# Side chains at the interface of a minibinder and a bacterial 8-oxo-dGTP diphosphatase

A tryptophan in a loop, offering its broad indole ring amid charged side chains, was the most distinctive residue of this site on a bacterial 8-oxo-dGTP diphosphatase. Facing it was a helical minibinder of 70 residues. Nothing was measured at the bench: every structure and outcome here was computed.

Target sequence: MITTTLCYIEKDGKYLMLHRVKKHNDINEGKWIGVGGHAENQETPEECLVREVKEETGLTLTSYRFRGLVTFISNECEPELMCVFTADGFTGELIECDEGELAWVDKEEVPELPTWEGDRVFLNLLLSGEERFFSIKLKYEGSRLMEKQVNLY

Starting binder: MELRLTPRQEALARKLARQFRGLDPDAEPGEIIRAAARMSMRDFLFAADDGGFTPEETEELMEAMRRARR

Predicted complex (target, then binder):
Amino acid sequence: MITTTLCYIEKDGKYLMLHRVKKHNDINEGKWIGVGGHAENQETPEECLVREVKEETGLTLTSYRFRGLVTFISNECEPELMCVFTADGFTGELIECDEGELAWVDKEEVPELPTWEGDRVFLNLLLSGEERFFSIKLKYEGSRLMEKQVNLY
Amino acid sequence: MELRLTPRQEALARKLARQFRGLDPDAEPGEIIRAAARMSMRDFLFAADDGGFTPEETEELMEAMRRARR
Repeated sequence: MITTTLCYIEKDGKYLMLHRVKKHNDINEGKWIGVGGHAENQETPEECLVREVKEETGLTLTSYRFRGLVTFISNECEPELMCVFTADGFTGELIECDEGELAWVDKEEVPELPTWEGDRVFLNLLLSGEERFFSIKLKYEGSRLMEKQVNLY
Repeated sequence: MELRLTPRQEALARKLARQFRGLDPDAEPGEIIRAAARMSMRDFLFAADDGGFTPEETEELMEAMRRARR
């Protein structure tokens, strides 16, 4: 099982989003995601979070909250355990990101952005104001999301 | 166990390997598929999207990957 982190960094009613674009600067092309990556050997989720945010954005997190776990199950790929965070405190300045374009997006506009179907499950919980820690199962067959379970604690 | 790939699957495997640094484009196509099957679901889908794979091409790669995991 592969361990990862994903973070929605927030400021002034906005999320910092990564727009994964390849060819054109069209808002409807590609996918919008949070900032994150793979945990390294002997790294905690929090250590991974801080390192990945620094590497991808240049920001040093100073305040963050562990919001939940997402378990991705697939017959074709290695299972993934994703640790979801939000962060409302940081220092530093944004850098250019090799994986796409970083942008601050108003939270009320985020639901209209193209995102991965599975990402909408926990993103909608966060945007609805859910405060409880979540544990979510997402099961895929091929590229299709076939099952979801949501537990709140 | 020997993984049998179609010529189309072999071509798609090589195309994927050229798009993703974690895969070796000079490896045998079956080795590329086995390596792809060790990726996370999200990493694989990102690599396929970055490589401009159609949904059909993505699913054909995933069929080969499913067989590699058996």

The binder's third helix laid Leu45, Phe46 and Asp49 against that tryptophan, the target's Trp116. The stretch preceding this helix met target Glu78 and Glu80, and the fourth helix covered the loops bearing target Glu76 and Ser143. Substitutions were always in the binder, and each variant was compared with its parent, the best design up to that point.

## Asp49 to Arg, Asp50 to Arg and Met62 to Ala

Asp49 rested on target Trp116, Asp50 formed a salt bridge with target Arg20, and Met62 lay against target Glu76, Gly142 and Ser143. The variant's predicted interaction was far weaker than the parent's, and it had no reliable placement. Putting positive charge opposite Arg20 probably hurt, though so might removing most of the methionine side chain.

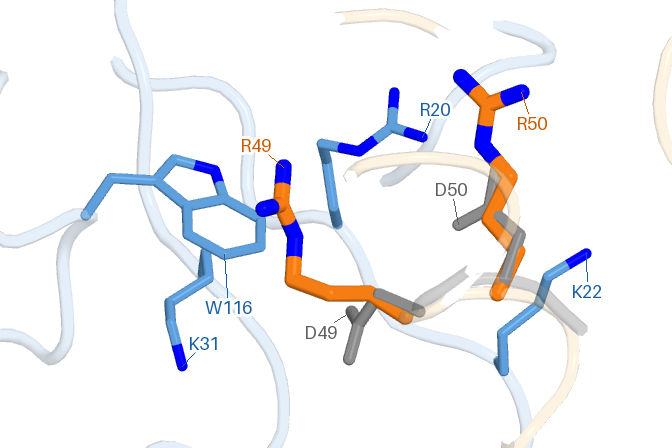
Asp49 to Arg and Asp50 to Arg overlaid on the parent's pose, with old side chains gray, new ones orange, and target Arg20, Lys22, Lys31 and Trp116 blue. Dashes in these pictures mark polar contacts in a single prediction; some don't hold up in repeat predictions, and the text doesn't count them.

## Ser40 to Pro and Asp43 to Leu

Ser40, in the loop before the third helix, hydrogen-bonded to target Glu80, as Asp43 did to target His38. This variant lost much of its predicted affinity, and its position became uncertain. Neither new side chain can form a hydrogen bond, and proline may also have distorted the loop.

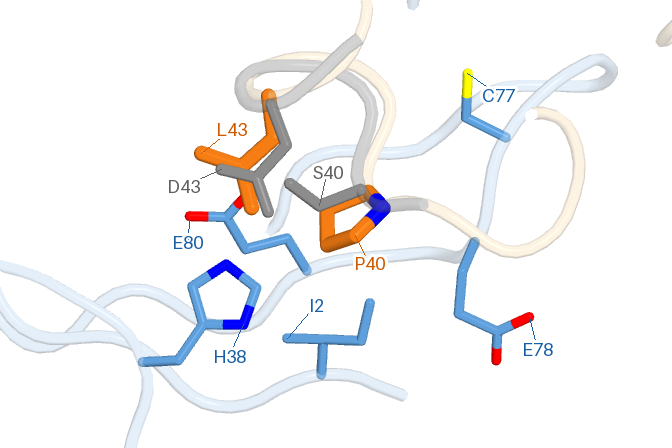
Ser40 to Pro and Asp43 to Leu on the parent's pose, near target His38, Glu78 and Glu80.

## Ser40 to Thr

Here only the serine bonded to target Glu80 was changed. Bearing threonine, the binder was predicted to bind more strongly, and it became the parent.

Thr40 lost the hydrogen bond but stayed against Glu80 and also reached target Ile2. Binder Asp43 kept its bond to target His38 while no longer packing against it. The added methyl group presumably supplied a nonpolar contact worth more than what was given up.

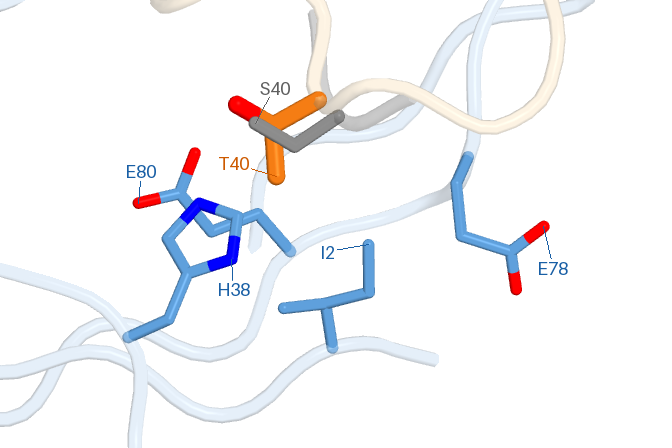
Ser40 to Thr, with target Ile2, His38, Glu78 and Glu80.

## Ala37 to Tyr, Phe44 to Ile and Arg66 to His

Ala37 shared a backbone hydrogen bond with target Glu78, Phe44 touched target Cys77, and Arg66 formed a salt bridge with target Glu76. With these substitutions, the binder was expected to bind far worse. No dependable pose emerged to explain why, although crowding at position 37 and loss of the ring at 44 were both plausible.

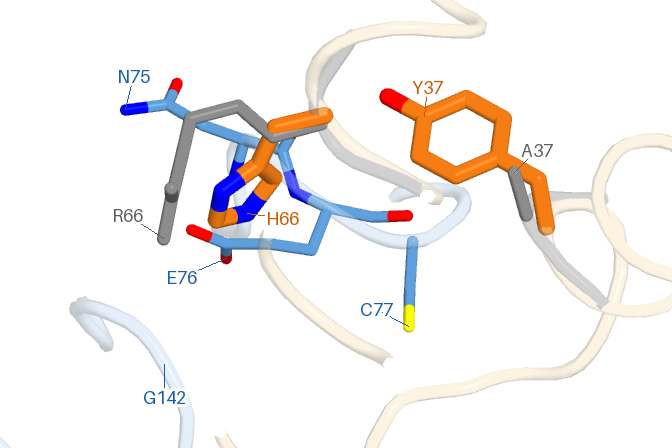
Arg66 to His and Ala37 to Tyr on the parent's pose, beside target Asn75, Glu76 and Cys77.

## Phe46 to Arg and Arg66 to Tyr

Phe46 sat among target Arg20, Lys31, Ile33 and Trp116, while Arg66, on the fourth helix, paired with target Glu76. The modelled variant held the target better than its parent did, and both substitutions were carried forward.

Arg46 retained only Arg20 and Ile33, Tyr66 settled against target Asn75, and binder Arg42 gained a salt bridge to target Glu80. The tyrosine's packing or the new bridge may have outweighed the lost contacts, but the two substitutions could not be judged separately.

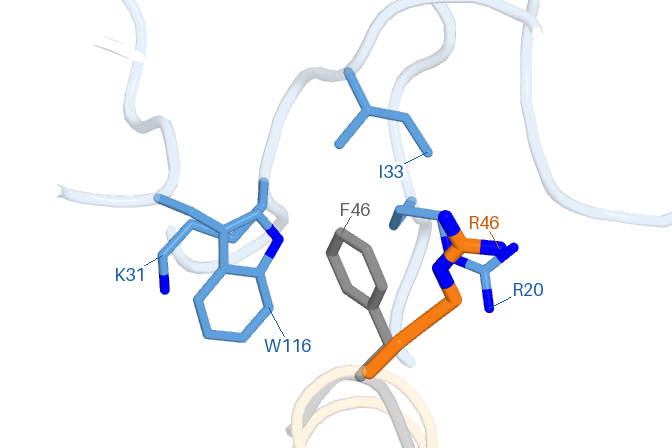
Phe46 to Arg among target Arg20, Lys31, Ile33 and Trp116.

## Met39 to Phe and Leu45 to Val

Met39, in the loop, bonded through its backbone to target Glu78, and Leu45 spanned target Trp116 and Ser143. Together the substitutions greatly weakened predicted binding.

The backbone bond survived, but Val45 reached only Trp116. Binder Phe44 also came off target Cys77, and binder Asp49 stopped packing against target Lys22. Valine, shorter and less suited to a helix, may have loosened this whole face, though Phe39 could have contributed.

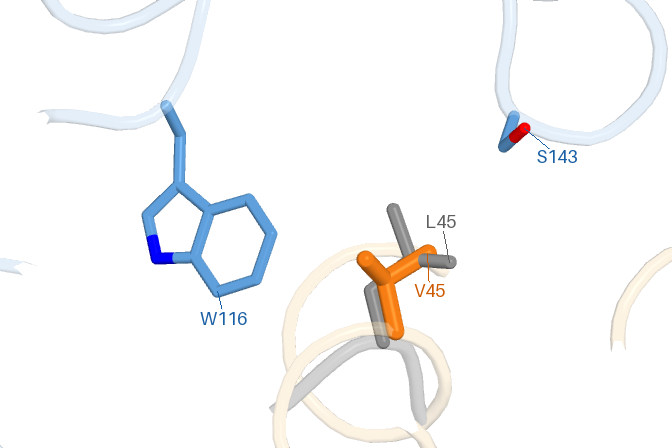
Leu45 to Val, with target Trp116 and Ser143.

## Arg38 to Lys, Leu45 to Met and Glu59 to Leu

Arg38 only grazed target Ile2 and Glu78, Leu45 lay on target Trp116 and Ser143, and Glu59 hydrogen-bonded to that serine's backbone and side chain. The computed interaction lost a great deal of strength, leaving no clear pose. Leucine cannot replace the glutamate's hydrogen bonds, which made position 59 a reasonable but unproven suspect.

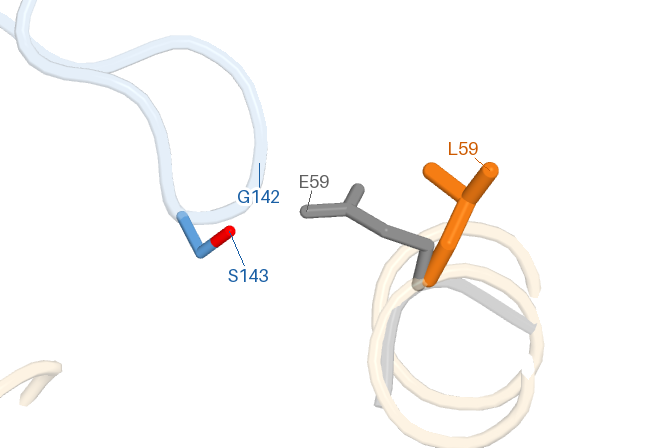
Glu59 to Leu on the parent's pose, facing target Gly142 and Ser143.

## Met41 to Gln, Asp49 to Glu and Asp50 to Glu

Met41 nestled against target Ser74, Cys77 and Tyr140. Asp49 touched target Trp116 and paired with target Lys22, as Asp50 did with target Arg20. The variant's predicted affinity fell sharply, and its placement was unreliable. A polar amide may have suited the methionine's niche poorly, and the longer acids, despite their unchanged charge, may have misaligned the salt bridges.

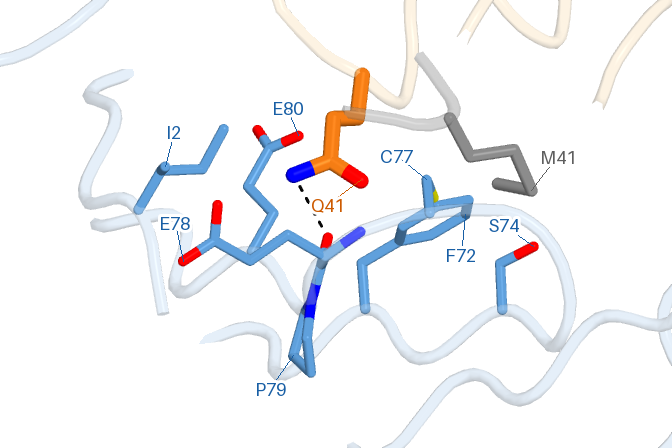
Met41 to Gln, with target Phe72, Ser74, Cys77 and neighbouring residues.

## Thr40 to Asn and Arg42 to Lys

Thr40 contacted target Ile2 and Glu80, while Arg42 lay on target Phe72 and bridged target Glu80 and Asp119. With these substitutions, the binder was predicted to bind far less strongly and could not be placed with confidence. Asparagine lacks threonine's methyl, and lysine lacks the flat, multiply hydrogen-bonding guanidinium group; either loss could have mattered.

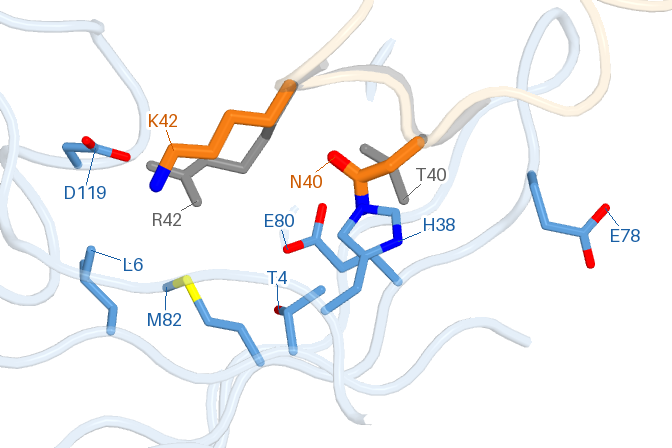
Arg42 to Lys and Thr40 to Asn on the parent's pose, near target Glu80, Met82 and Asp119.

## Arg42 to Tyr and Asp50 to His

Both original residues made salt bridges, Arg42 with target Glu80 and Asp119, and Asp50 with target Arg20. Expected binding was far worse, with no trustworthy pose. Replacing charges with largely neutral rings probably removed anchors at both ends of the third helix.

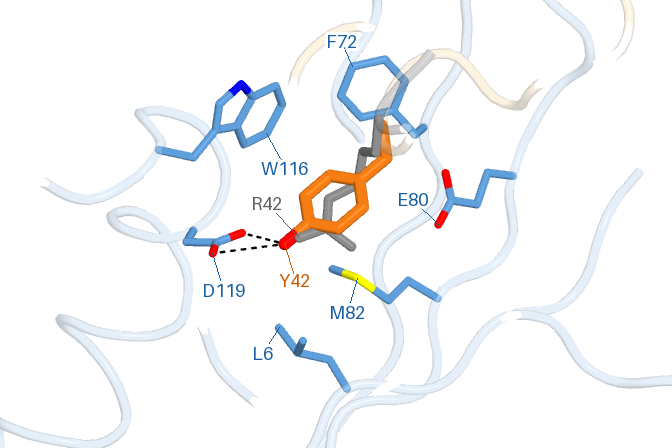
Arg42 to Tyr, with target Phe72, Glu80, Met82 and Asp119.

## Met39 to Glu and Asp43 to Glu

Met39 made its backbone bond to target Glu78, and Asp43 hydrogen-bonded to target His38. In the prediction, this variant held on far worse than the parent and found no definite position. A new carboxylate near target Glu78 and Glu80 may have been repelled, while the longer acid at 43 may have overshot the histidine.

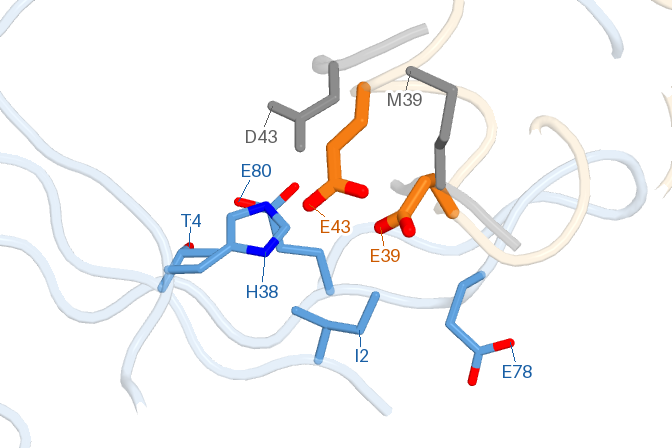
Met39 to Glu and Asp43 to Glu on the parent's pose, beside target His38, Glu78 and Glu80.

## Met41 to Leu, Arg46 to Phe and Arg70 to Gln

Met41 lay against target Ser74, Cys77 and Tyr140, and Arg46 against target Arg20 and Ile33. The terminal Arg70 had no consistent partner. The substitutions strengthened predicted binding, and this variant became the parent.

Leu41 kept the methionine's partners, the restored Phe46 regained target Trp116, and Gln70 made no lasting contact. Binder Arg42 picked up target Met82 but lost its bridge to target Glu80, and binder Asp49 no longer packed against target Lys22. Aromatic packing on the tryptophan and a less flexible side chain at 41 could both have helped. If so, the earlier gain with Arg46 may have owed more to Tyr66, although no variant isolated either.

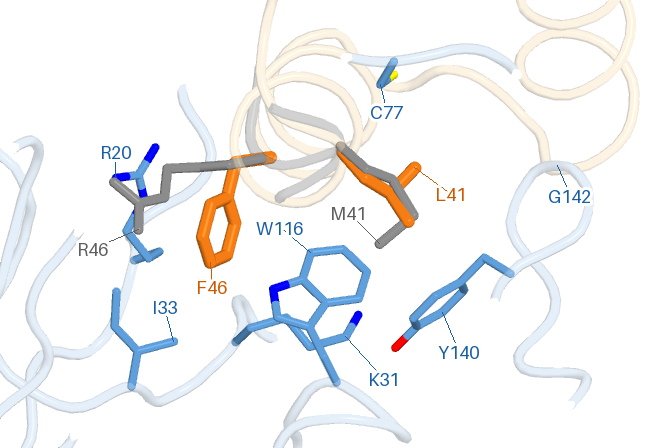
Met41 to Leu and Arg46 to Phe, with target Arg20, Ile33, Cys77, Trp116 and Tyr140.

## Leu41 to Pro

Leu41 began the third helix, touching target Ser74, Cys77 and Tyr140. With proline there, the modelled interaction was much weaker than the parent's. The binder adopted a different pose, in which Pro41 met target Ile2, His38 and Cys77. Proline's compact ring probably could not fill the space toward Ser74 and Tyr140, and it may also have altered the backbone.

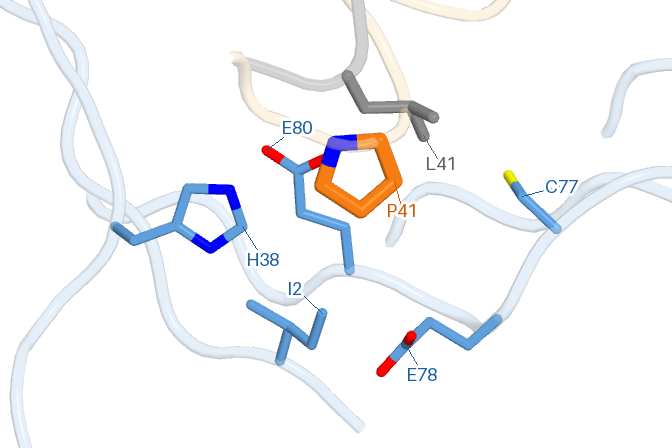
Leu41 to Pro, with the parent laid onto the variant's pose, near target Ile2, His38 and Cys77.

## Ala37 to Ser, Asp43 to Leu and Arg69 to Glu

Ala37 bonded to the backbone of target Glu78, and Asp43 to target His38. Arg69 lay along target Glu76 and Cys77 and formed a salt bridge with Glu78. The variant suffered a large loss of computed affinity and had no convincing pose. Charge reversal beside this acidic loop was a likely cause, though Leu43 had now appeared in two poorly ranked combinations.

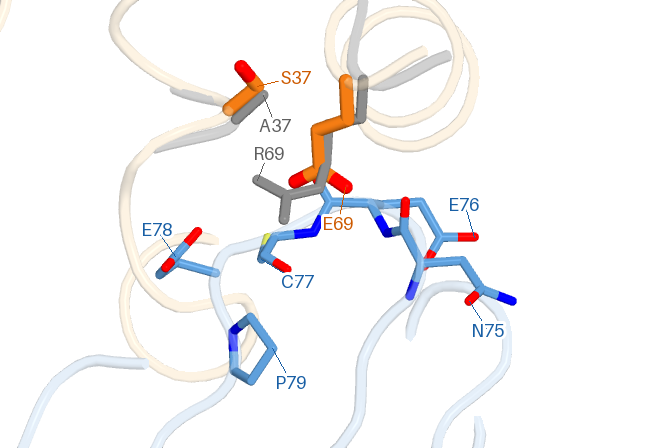
Arg69 to Glu and Ala37 to Ser on the parent's pose, along target Glu76, Cys77 and Glu78.

## Leu41 to Val, Phe46 to Val and Met62 to Asn

Leu41 occupied the niche by target Tyr140, Phe46 lay among target Arg20, Ile33 and Trp116, and Met62 covered target Glu76, Gly142 and Ser143. So substituted, the binder was predicted to bind much less strongly, and its orientation was unresolved. Removing nonpolar bulk from three patches at once probably left too little to pack.

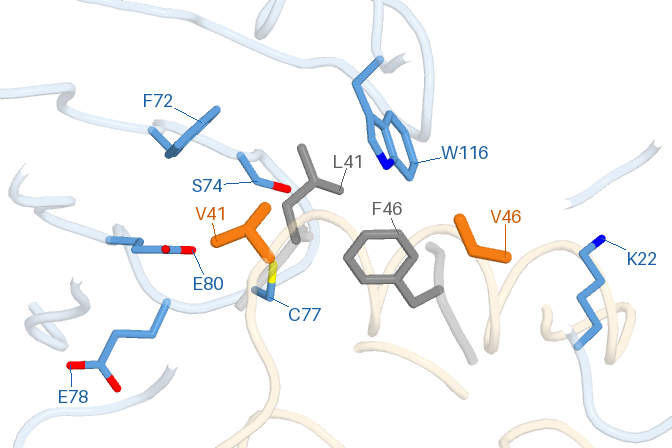
Leu41 to Val and Phe46 to Val, with target Phe72, Ser74, Cys77 and Trp116.

## Met65 to Tyr

Met65, on the fourth helix, leaned on target Glu76. With tyrosine in its place, the binder was expected to bind far worse. The effect belonged to this substitution alone, but without a reliable pose the contacts could not explain it. Perhaps the rigid ring did not fit where a flexible chain had.

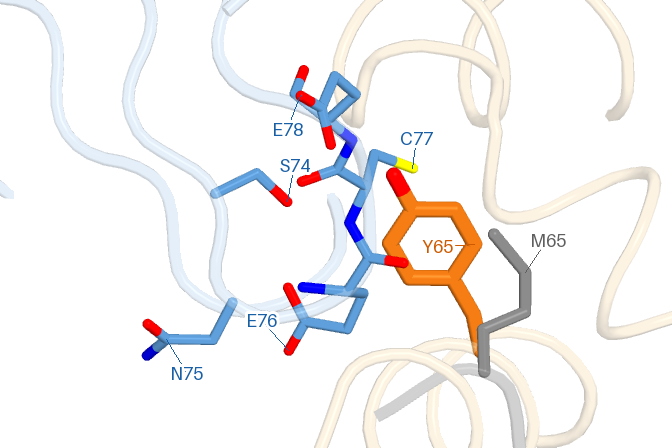
Met65 to Tyr on the parent's pose, next to target Asn75, Glu76 and Cys77.

## What the target asked of a binder

The best design of the series was the variant made with Met41 to Leu, Arg46 to Phe and Arg70 to Gln. It differed from the start by Ser40 to Thr, Met41 to Leu, Arg66 to Tyr and Arg70 to Gln. Its predicted binding was far better than the start's, and its interface was confidently modelled.

Final binder: MELRLTPRQEALARKLARQFRGLDPDAEPGEIIRAAARMTLRDFLFAADDGGFTPEETEELMEAMYRARQ

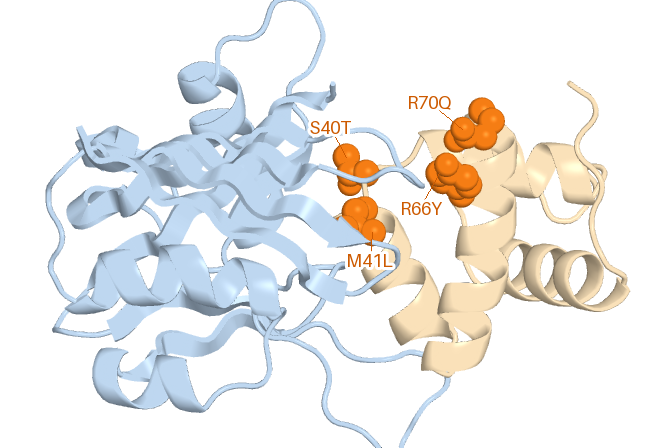
The final complex, with the target pale blue, the binder pale orange, and side chains that differ from the start as orange spheres.

The predictions favored substantial nonpolar side chains along the binder's third helix: leucine at 41 by target Tyr140, phenylalanine at 44 on target Cys77, and leucine at 45 and phenylalanine at 46 on target Trp116, although arginine at 46 was tolerated alongside Tyr66. They also favored threonine over serine at 40, with the nearby backbone at 37 and 39 bonded to target Glu78. On the fourth helix, the preferred design had methionines at 62 and 65 and tyrosine at 66.

Around this packing lay matched polar pairs: binder Arg42 with target Asp119, Asp43 with target His38, Asp49 with target Lys22, Asp50 with target Arg20, Glu59 with target Ser143, and Arg69 with target Glu78. Variants that reversed, removed or resized these charged side chains, or shortened the nonpolar ones, fared badly, though always with several substitutions at once. The clearest things to avoid, each disfavored by the predictions on its own, were proline at 41 and tyrosine at 65.